Substitutions in a minibinder against a Bacteroidota host attachment protein

The target is a host attachment protein from Bacteroidota, possibly a single domain of it: MRKRVGIWLDFNEANIIELGAGGKKDVKITTVPSGIEHYHPKGGARSKTPYGPMDQMSEKTYLERRKAQEKAYFKKLMEAVKDADDLFIFGPAEAREGLEKAIRANNNFRPRLWGSERVDYITQNQKVAKVRDFFSERNIF

The starting binder: QSYYYSRERAEVVDDAIDKLADEDEDAQDFFYPMSFKQYNDFFKEVLNSDDLYEAEKKYVKKYA

Here is the predicted structure of the unmutated complex.
């Protein structure tokens, strides 16, 4: 039986939705937090020195840190689904495109990526229905 | 300006589905197999109701 997985993601978290063999109720959902820090330029008030390094963190340093956190997030997701046979990803454009790029850059990533779809906000139950429809409509084995 | 109701209310509707499905096996059997399109049609019918829980129960009775 092929292991079919859908991932909904933004830059706050991902929902890994695994379809089971036992019918429409047989669904396993795992939530993976991104671990990504949001930008907070107001660091100076808590420094023990008036003009410490944290008070002067450049936008460049923040953006490099953010890129490393995104890379770690995508790596964590790919590790979490490495045993899947078939993969569908969906969600807001930036996070989804980032994961898609990370997948395509990894020669050792086993799962086959069947689709990548932009979806802004949807609910958890809508996410499950979306994954189920995707694999059912394509009859992927 | 109050344009946030579509998202916030969608979450309330989704939570009410979970609550109703926990209480009622017929509701559970109704919602769990729904397609994405059927979920969207359902949301269009109930999102603007004053009592989402009761609107969802009526929807299940009407279409189950």
């Amino acid at each position: 039986m092929r292991k079919r997985v859908g991932i909904w993601l933004d830059f706050n978290e991902a929902n890994i939705i695994e379809l089971g063999a036992g019918g429409k109720k047989d669904v396993k959902i795992t939530t993976v937090p991104s671990g990504i820090e949001h930008y907070h330029p107001k660091g100076g008030a808590r420094s023990k020195t008036p003009y410490g390094p944290m008070d002067q963190m450049s936008e460049k340093t923040y953006l490099e840190r953010r890129k490393a956190q995104e890379k770690a997030y995508f790596k964590k997701l790919m590790e979490a689904v490495k045993d899947a046979d078939d993969l569908f990803i969906f969600g807001p454009a930036e996070a989804r495109e980032g994961l898609e790029k990370a997948i395509r850059a990894n020669n050792n990533f086993r799962p086959r990526l069947w689709g990548s779809e932009r979806v802004d906000y949807i609910t958890q139950n809508q996410k499950v229905a979306k994954v189920r429809d995707f694999f059912s409509e394509r009859n992927i084995f | 300006q109050s344009y946030y109701y579509s998202r916030e209310r969608a979450e309330v509707v989704d939570d009410a589905i979970d609550k109703l499905a926990d209480e009622d096996e017929d509701a559970q059997d109704f919602f769990y197999p729904m397609s994405f399109k059927q979920y969207n049609d359902f949301f269009k019918e109930v999102l603007n109701s004053d009592d989402l829980y009761e609107a969802e129960k009526k929807y299940v009775k009407k279409y189950a």

All structures and effects described here are computed, not measured by experiment.

1. The first variant is D14S+Q28Y+F36Y+F43M. Binder D14 hydrogen-bonds to target T123, Q124 and N125, Q28 bonds to target K25, F36 lies against target I122, Q126, A129 and K130, and F43 rests on target T123. In this binder, the combination is predicted to reduce binding. No reliable pose emerges, and no single substitution can be blamed. The starting design remains the current lead.

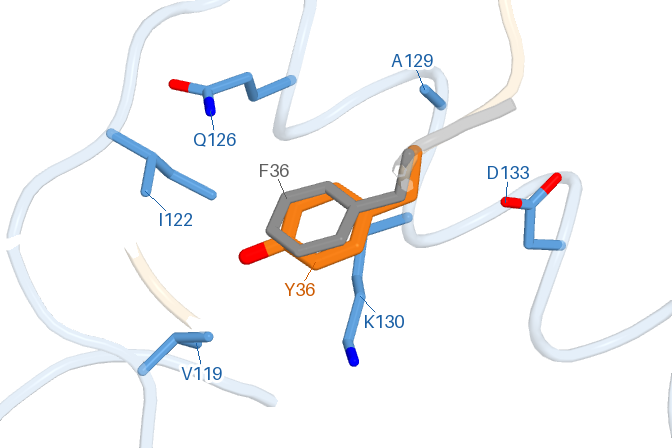
F36Y, with the old side chain in gray, the new in orange, and target residues including I122, Q126, A129 and K130 in blue. Each close-up shows one of several predicted models, with close polar atoms joined by dashes; only those that persist from model to model count as bonds in the text.

2. Y32W enlarges a helix 2 residue that lies against target K25 and makes a backbone hydrogen bond with target R132. The substitution is predicted to be neutral for binding and is not kept. Tryptophan retains the bond and shifts its packing from K25 to R132, apparently an even trade.

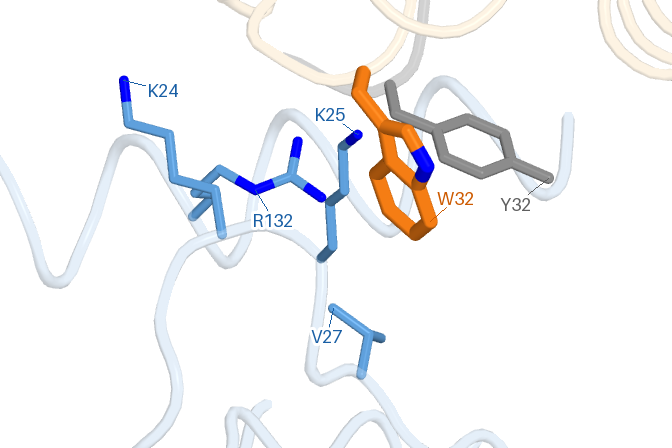
Y32W beside target K24, K25 and R132.

3. D14K reverses the charge of the helix 1 aspartate that bonds to target T123 and N125 and to the backbone of Q124 and N125. The computed verdict is a large loss. The variant finds no dependable pose, probably because lysine is longer and cannot accept hydrogen bonds as the carboxylate does.

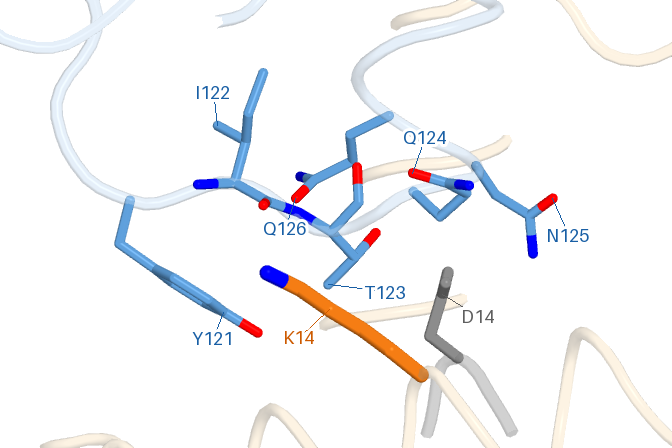
D14K laid onto the earlier design's pose, near target T123, Q124 and N125.

4. Y39F removes the hydroxyl from a helix 3 ring lying against target N125 and Q126. In this binder, it greatly boosts predicted binding, and the variant becomes the current lead. The ring now contacts N125 and target A129, suggesting that a wholly nonpolar ring sits better beside the alanine methyl.

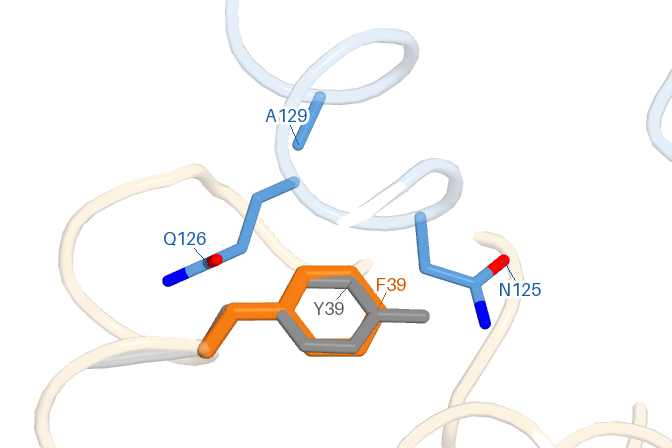
Y39F with target N125, Q126 and A129.

5. F36W enlarges the helix 3 ring nestled among target I122, Q126, A129 and K130. Applied to the current lead, it is predicted to be strongly detrimental to binding. The binder can no longer be placed with confidence, perhaps because the site is too tight for an indole.

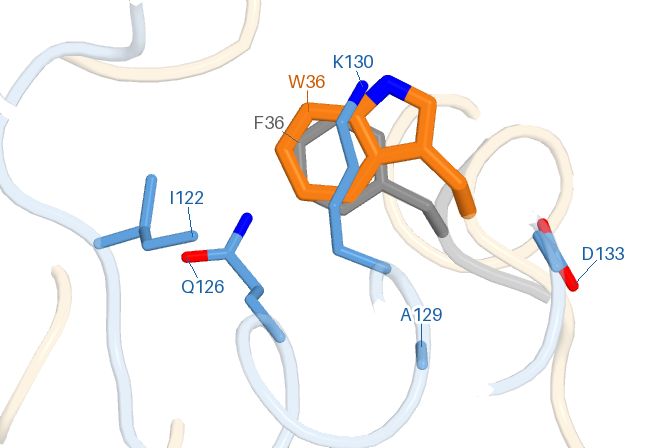
F36W among target I122, Q126, A129 and K130.

6. D14P puts proline in place of the aspartate bonded to target T123 and N125. The predicted verdict is a heavy loss, with no convincing pose. Proline offers no side-chain hydrogen bonds and may also distort helix 1.

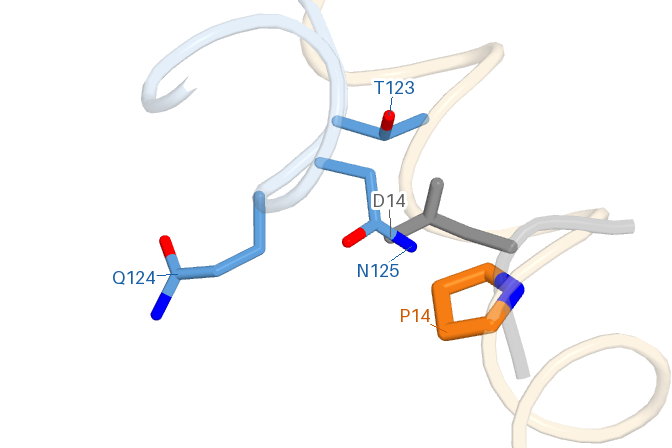
D14P overlaid on the earlier design's pose, with target T123, Q124 and N125.

7. E56V replaces a helix 4 glutamate that has no lasting contact with the target. In this binder, it sharply boosts modelled binding and joins Y39F in the current lead. Valine makes no lasting contact either, although binder D14 regains its bond to the target Q124 backbone. The effect is presumably indirect, and the contacts at position 56 do not explain it.

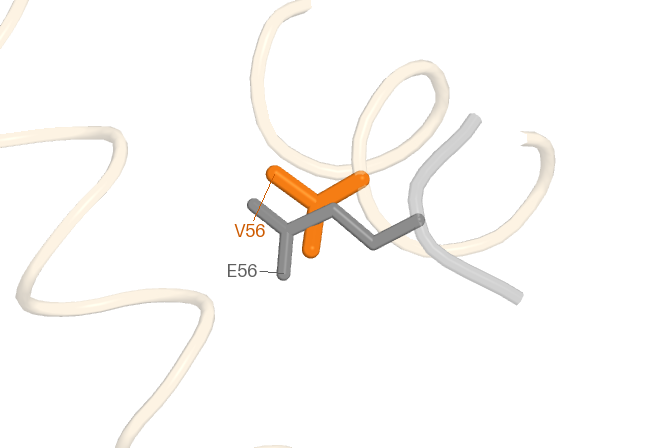
E56V, with no target residue close enough to draw.

8. D18S shortens a helix 1 residue that hydrogen-bonds to target N125. It is predicted to be detrimental to binding and is dropped. Serine still bonds to N125, and binder D14 adds a backbone bond to the same residue, so the contacts offer no clear reason.

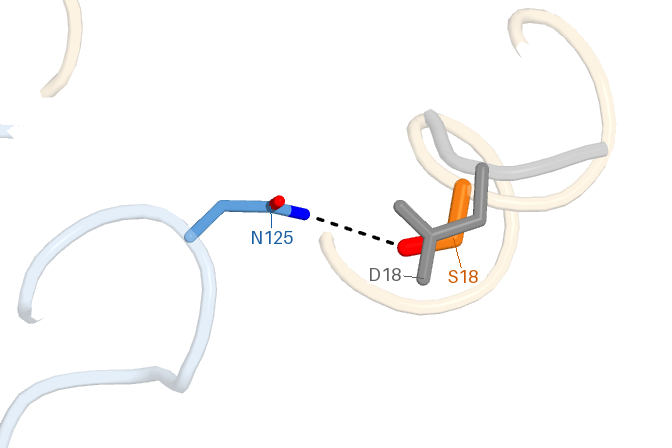
D18S beside target N125.

9. M34F puts a ring at a loop position that only grazes target A129 and R132. The computed verdict is neutral, and methionine stays. Phenylalanine just brushes A129, while binder F39 loses a contact with target Q126. Position 34 seems too peripheral for the ring to help.

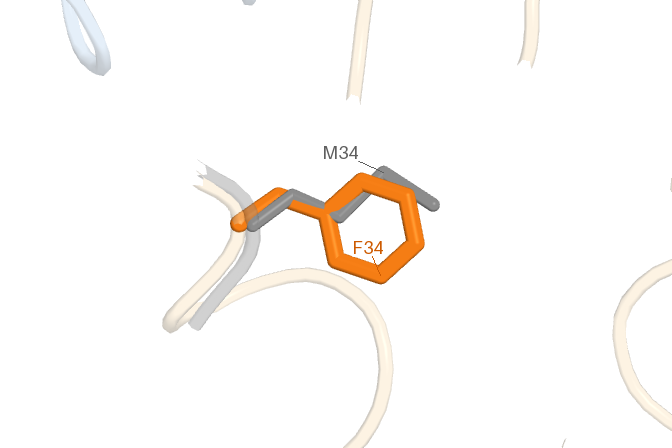
M34F, with no target residue within drawing distance.

10. F43I replaces the helix 3 ring resting on target T123 and Q126. In this binder, it greatly reduces predicted binding. Isoleucine reaches only Q126, so the breadth of the ring is probably needed to span both.

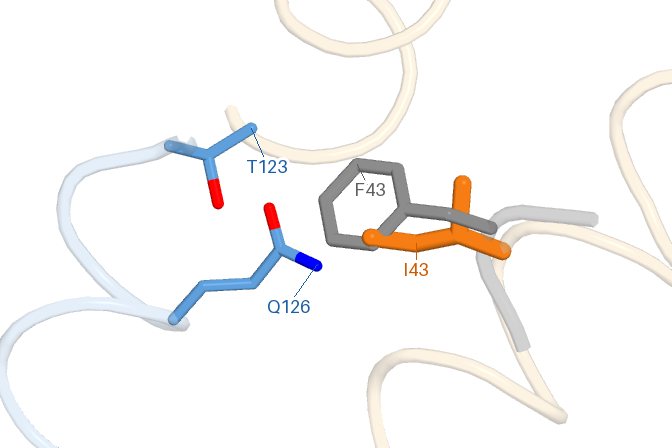
F43I with target T123 and Q126.

11. V13I+D18N+Y32L+P33G alters helices 1 and 2. V13 has no stable target contact, D18 bonds to target N125, Y32 meets target K25 and R132, and P33 rests on target K24. The set is predicted to be beneficial for binding, and all four enter the current lead. I13 still has no steady partner, and N18 keeps the N125 bond. L32 gives up R132 but covers both lysines, G33 only skims K24, and binder R7 gains a backbone bond to target Y121. Leucine may suit the lysines' aliphatic stems, but the credit cannot be assigned.

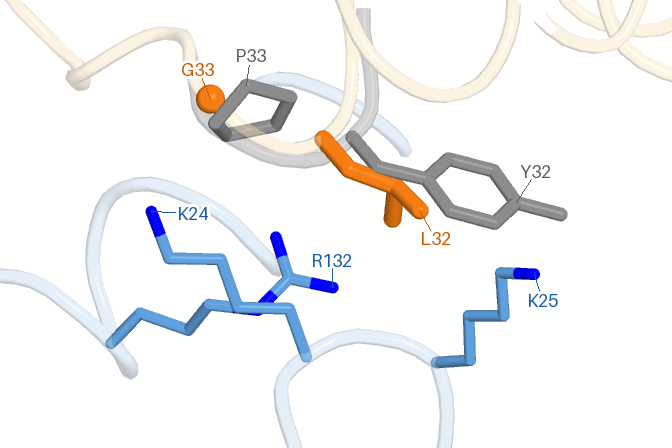
Y32L+P33G near target K24, K25 and R132.

12. R7M+M34Y+F36L+N40T changes R7, on target Y121; M34, grazing target A129; F36, in its site between target I122 and K130; and N40, bonded to target Q126. The predicted verdict is a loss. L36 no longer reaches I122 or A129, and binder A10 and E11 leave Y121, although M7 touches Y121 and I122 and T40 keeps its bond. Either lost patch could be responsible.

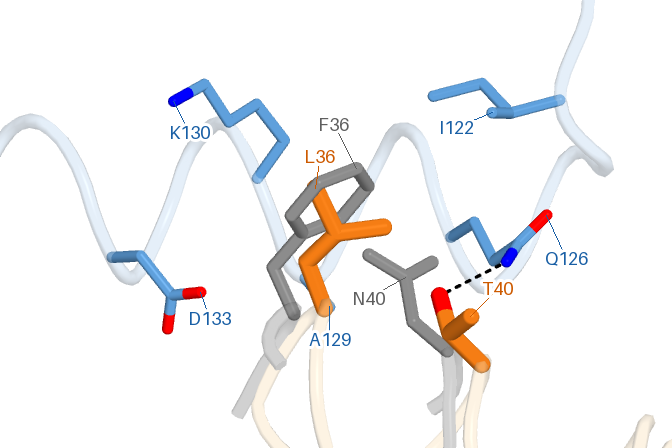
F36L+N40T with target I122, Q126, A129 and K130.

13. D14G removes the side chain bonded to target T123, Q124 and N125. In this binder, it severely reduces computed binding. Glycine merely brushes T123, and binder E11 lets go of target Y121. New contacts, including a salt bridge from binder R7 to target D10, suggest that helix 1 shifts without its anchor.

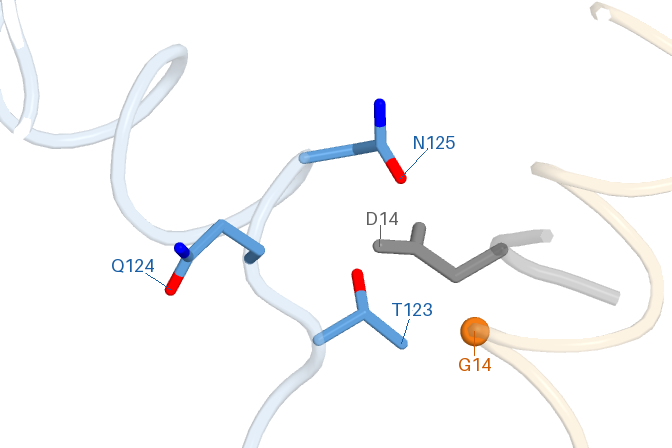
D14G facing target T123, Q124 and N125.

14. R7K keeps the positive charge on a helix 1 residue that lies against target Y121 and bonds to it through the backbone. It is predicted to be neutral for binding, so arginine stays. Lysine makes both contacts, implying that the guanidinium group is dispensable.

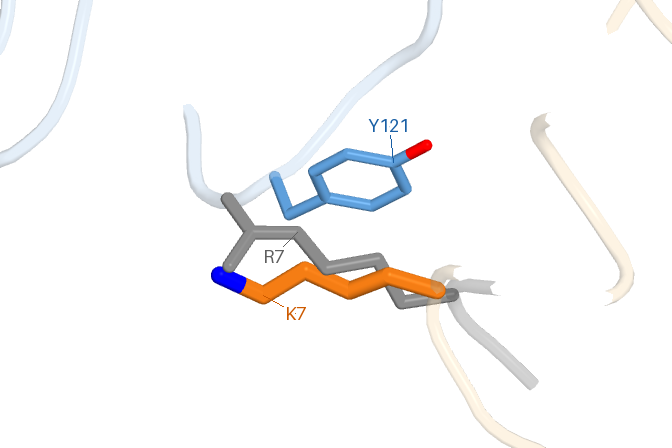
R7K beside target Y121.

15. S35V changes the loop serine just before helix 3, in glancing contact with target A129 and D133. The computed verdict is a large loss. Valine touches them just as lightly, but binder R7 loses its bond to target Y121 and binder A10 its packing there. Serine may cap and position helix 3, which valine's side chain cannot do.

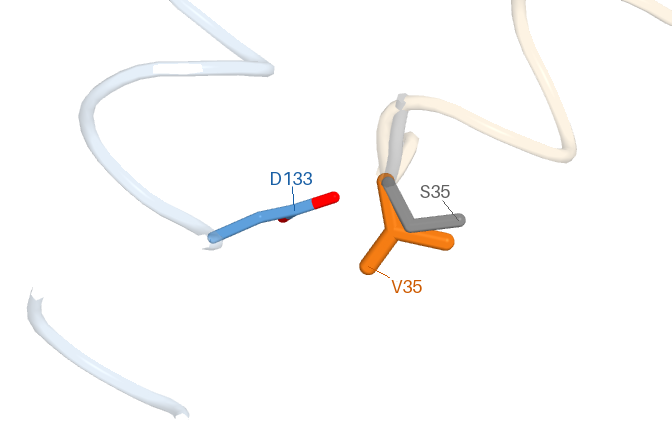
S35V near target D133.

16. D14N swaps the carboxylate bonded to target T123, Q124 and N125 for a similarly sized amide. In this binder, it greatly reduces predicted binding. Asparagine still bonds to T123 and N125 but loses the Q124 and N125 backbone, and contacts with target Y121 and A129 thin out. Those backbone NH groups likely favor a charged group with two acceptor oxygens, which fits every replacement tried here.

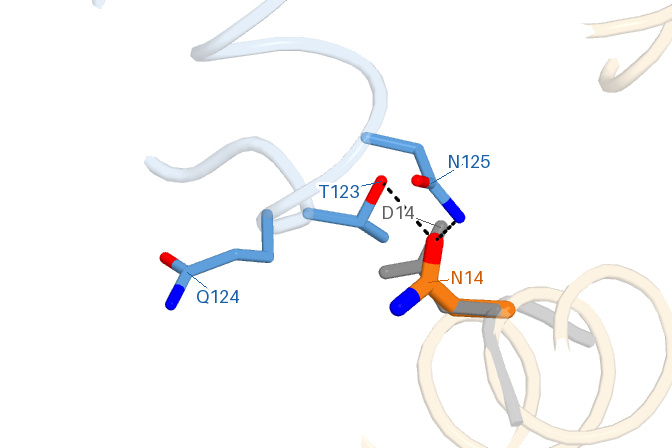
D14N with target T123, Q124 and N125.

17. L32M+S35Q+F36Y+K37R alters L32, on target K24 and K25; F36, among target I122, Q126, A129 and K130; and S35 and K37, both skirting target D133. Together they are predicted to be detrimental to binding. Q35 now lies against D133, but M32 loses K24, Y36 loses I122 and A129, and binder N40 loses its Q126 bond. A hydroxyl may sit poorly in the F36 site, though no variant tests that alone.

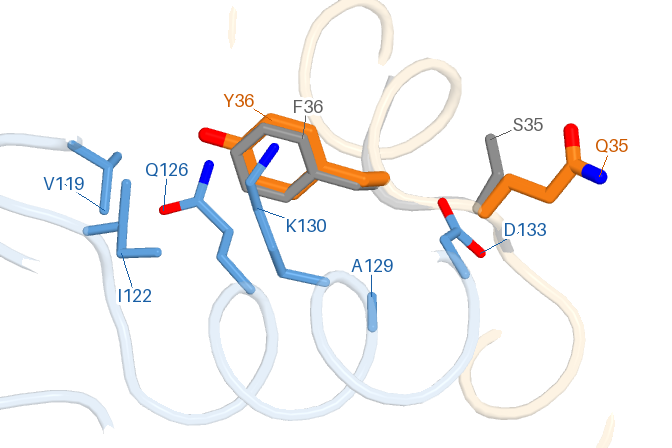
F36Y+S35Q with target I122, Q126, A129, K130 and D133.

18. A10P replaces a helix 1 alanine that rests on target Y121. The predicted verdict is neutral, and the current lead stands. Proline only grazes target T123, and binder R7 comes off Y121 as well. The contacts do not explain why this costs so little.

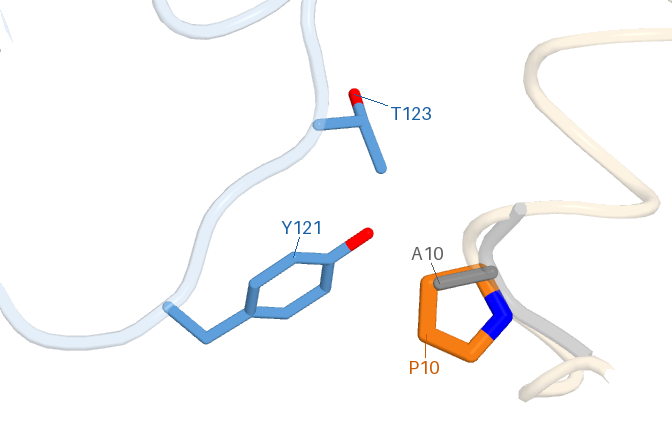
A10P near target Y121 and T123.

The best design carries V13I+D18N+Y32L+P33G+Y39F+E56V and is predicted, with a confidently modelled interface, to bind far better than the start: QSYYYSRERAEVIDDAINKLADEDEDAQDFFLGMSFKQFNDFFKEVLNSDDLYEAVKKYVKKYA

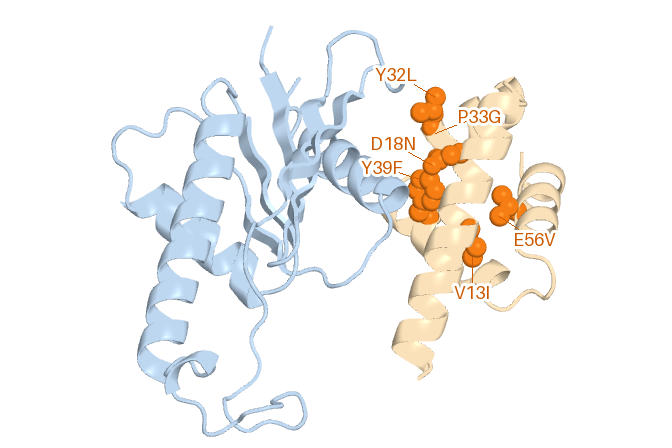
The whole final complex, with the target in pale blue, the binder in pale orange and side chains that differ from the start as orange spheres.

The predictions favor a binder that grips the target from Y121 to D133 with one aspartate and three phenylalanines. Binder D14 bonds to target T123, Q124 and N125 at the start of a helix, and even asparagine is a poor substitute. F36 fills the site formed by target I122, Q126, A129 and K130, F39 covers target N125, Q126 and A129, and F43 spans target T123 and Q126.

Around that core, they favor aspartate or asparagine at binder position 18, serine at 35 and, away from the interface, valine at 56. The edges are more forgiving: arginine or lysine serves at 7, and position 32 accepts an aromatic ring or, alongside its companion substitutions, leucine. They argue against replacing D14, against tryptophan and probably tyrosine or leucine at 36, and against tyrosine at 39, isoleucine at 43, valine at 35 and serine at 18.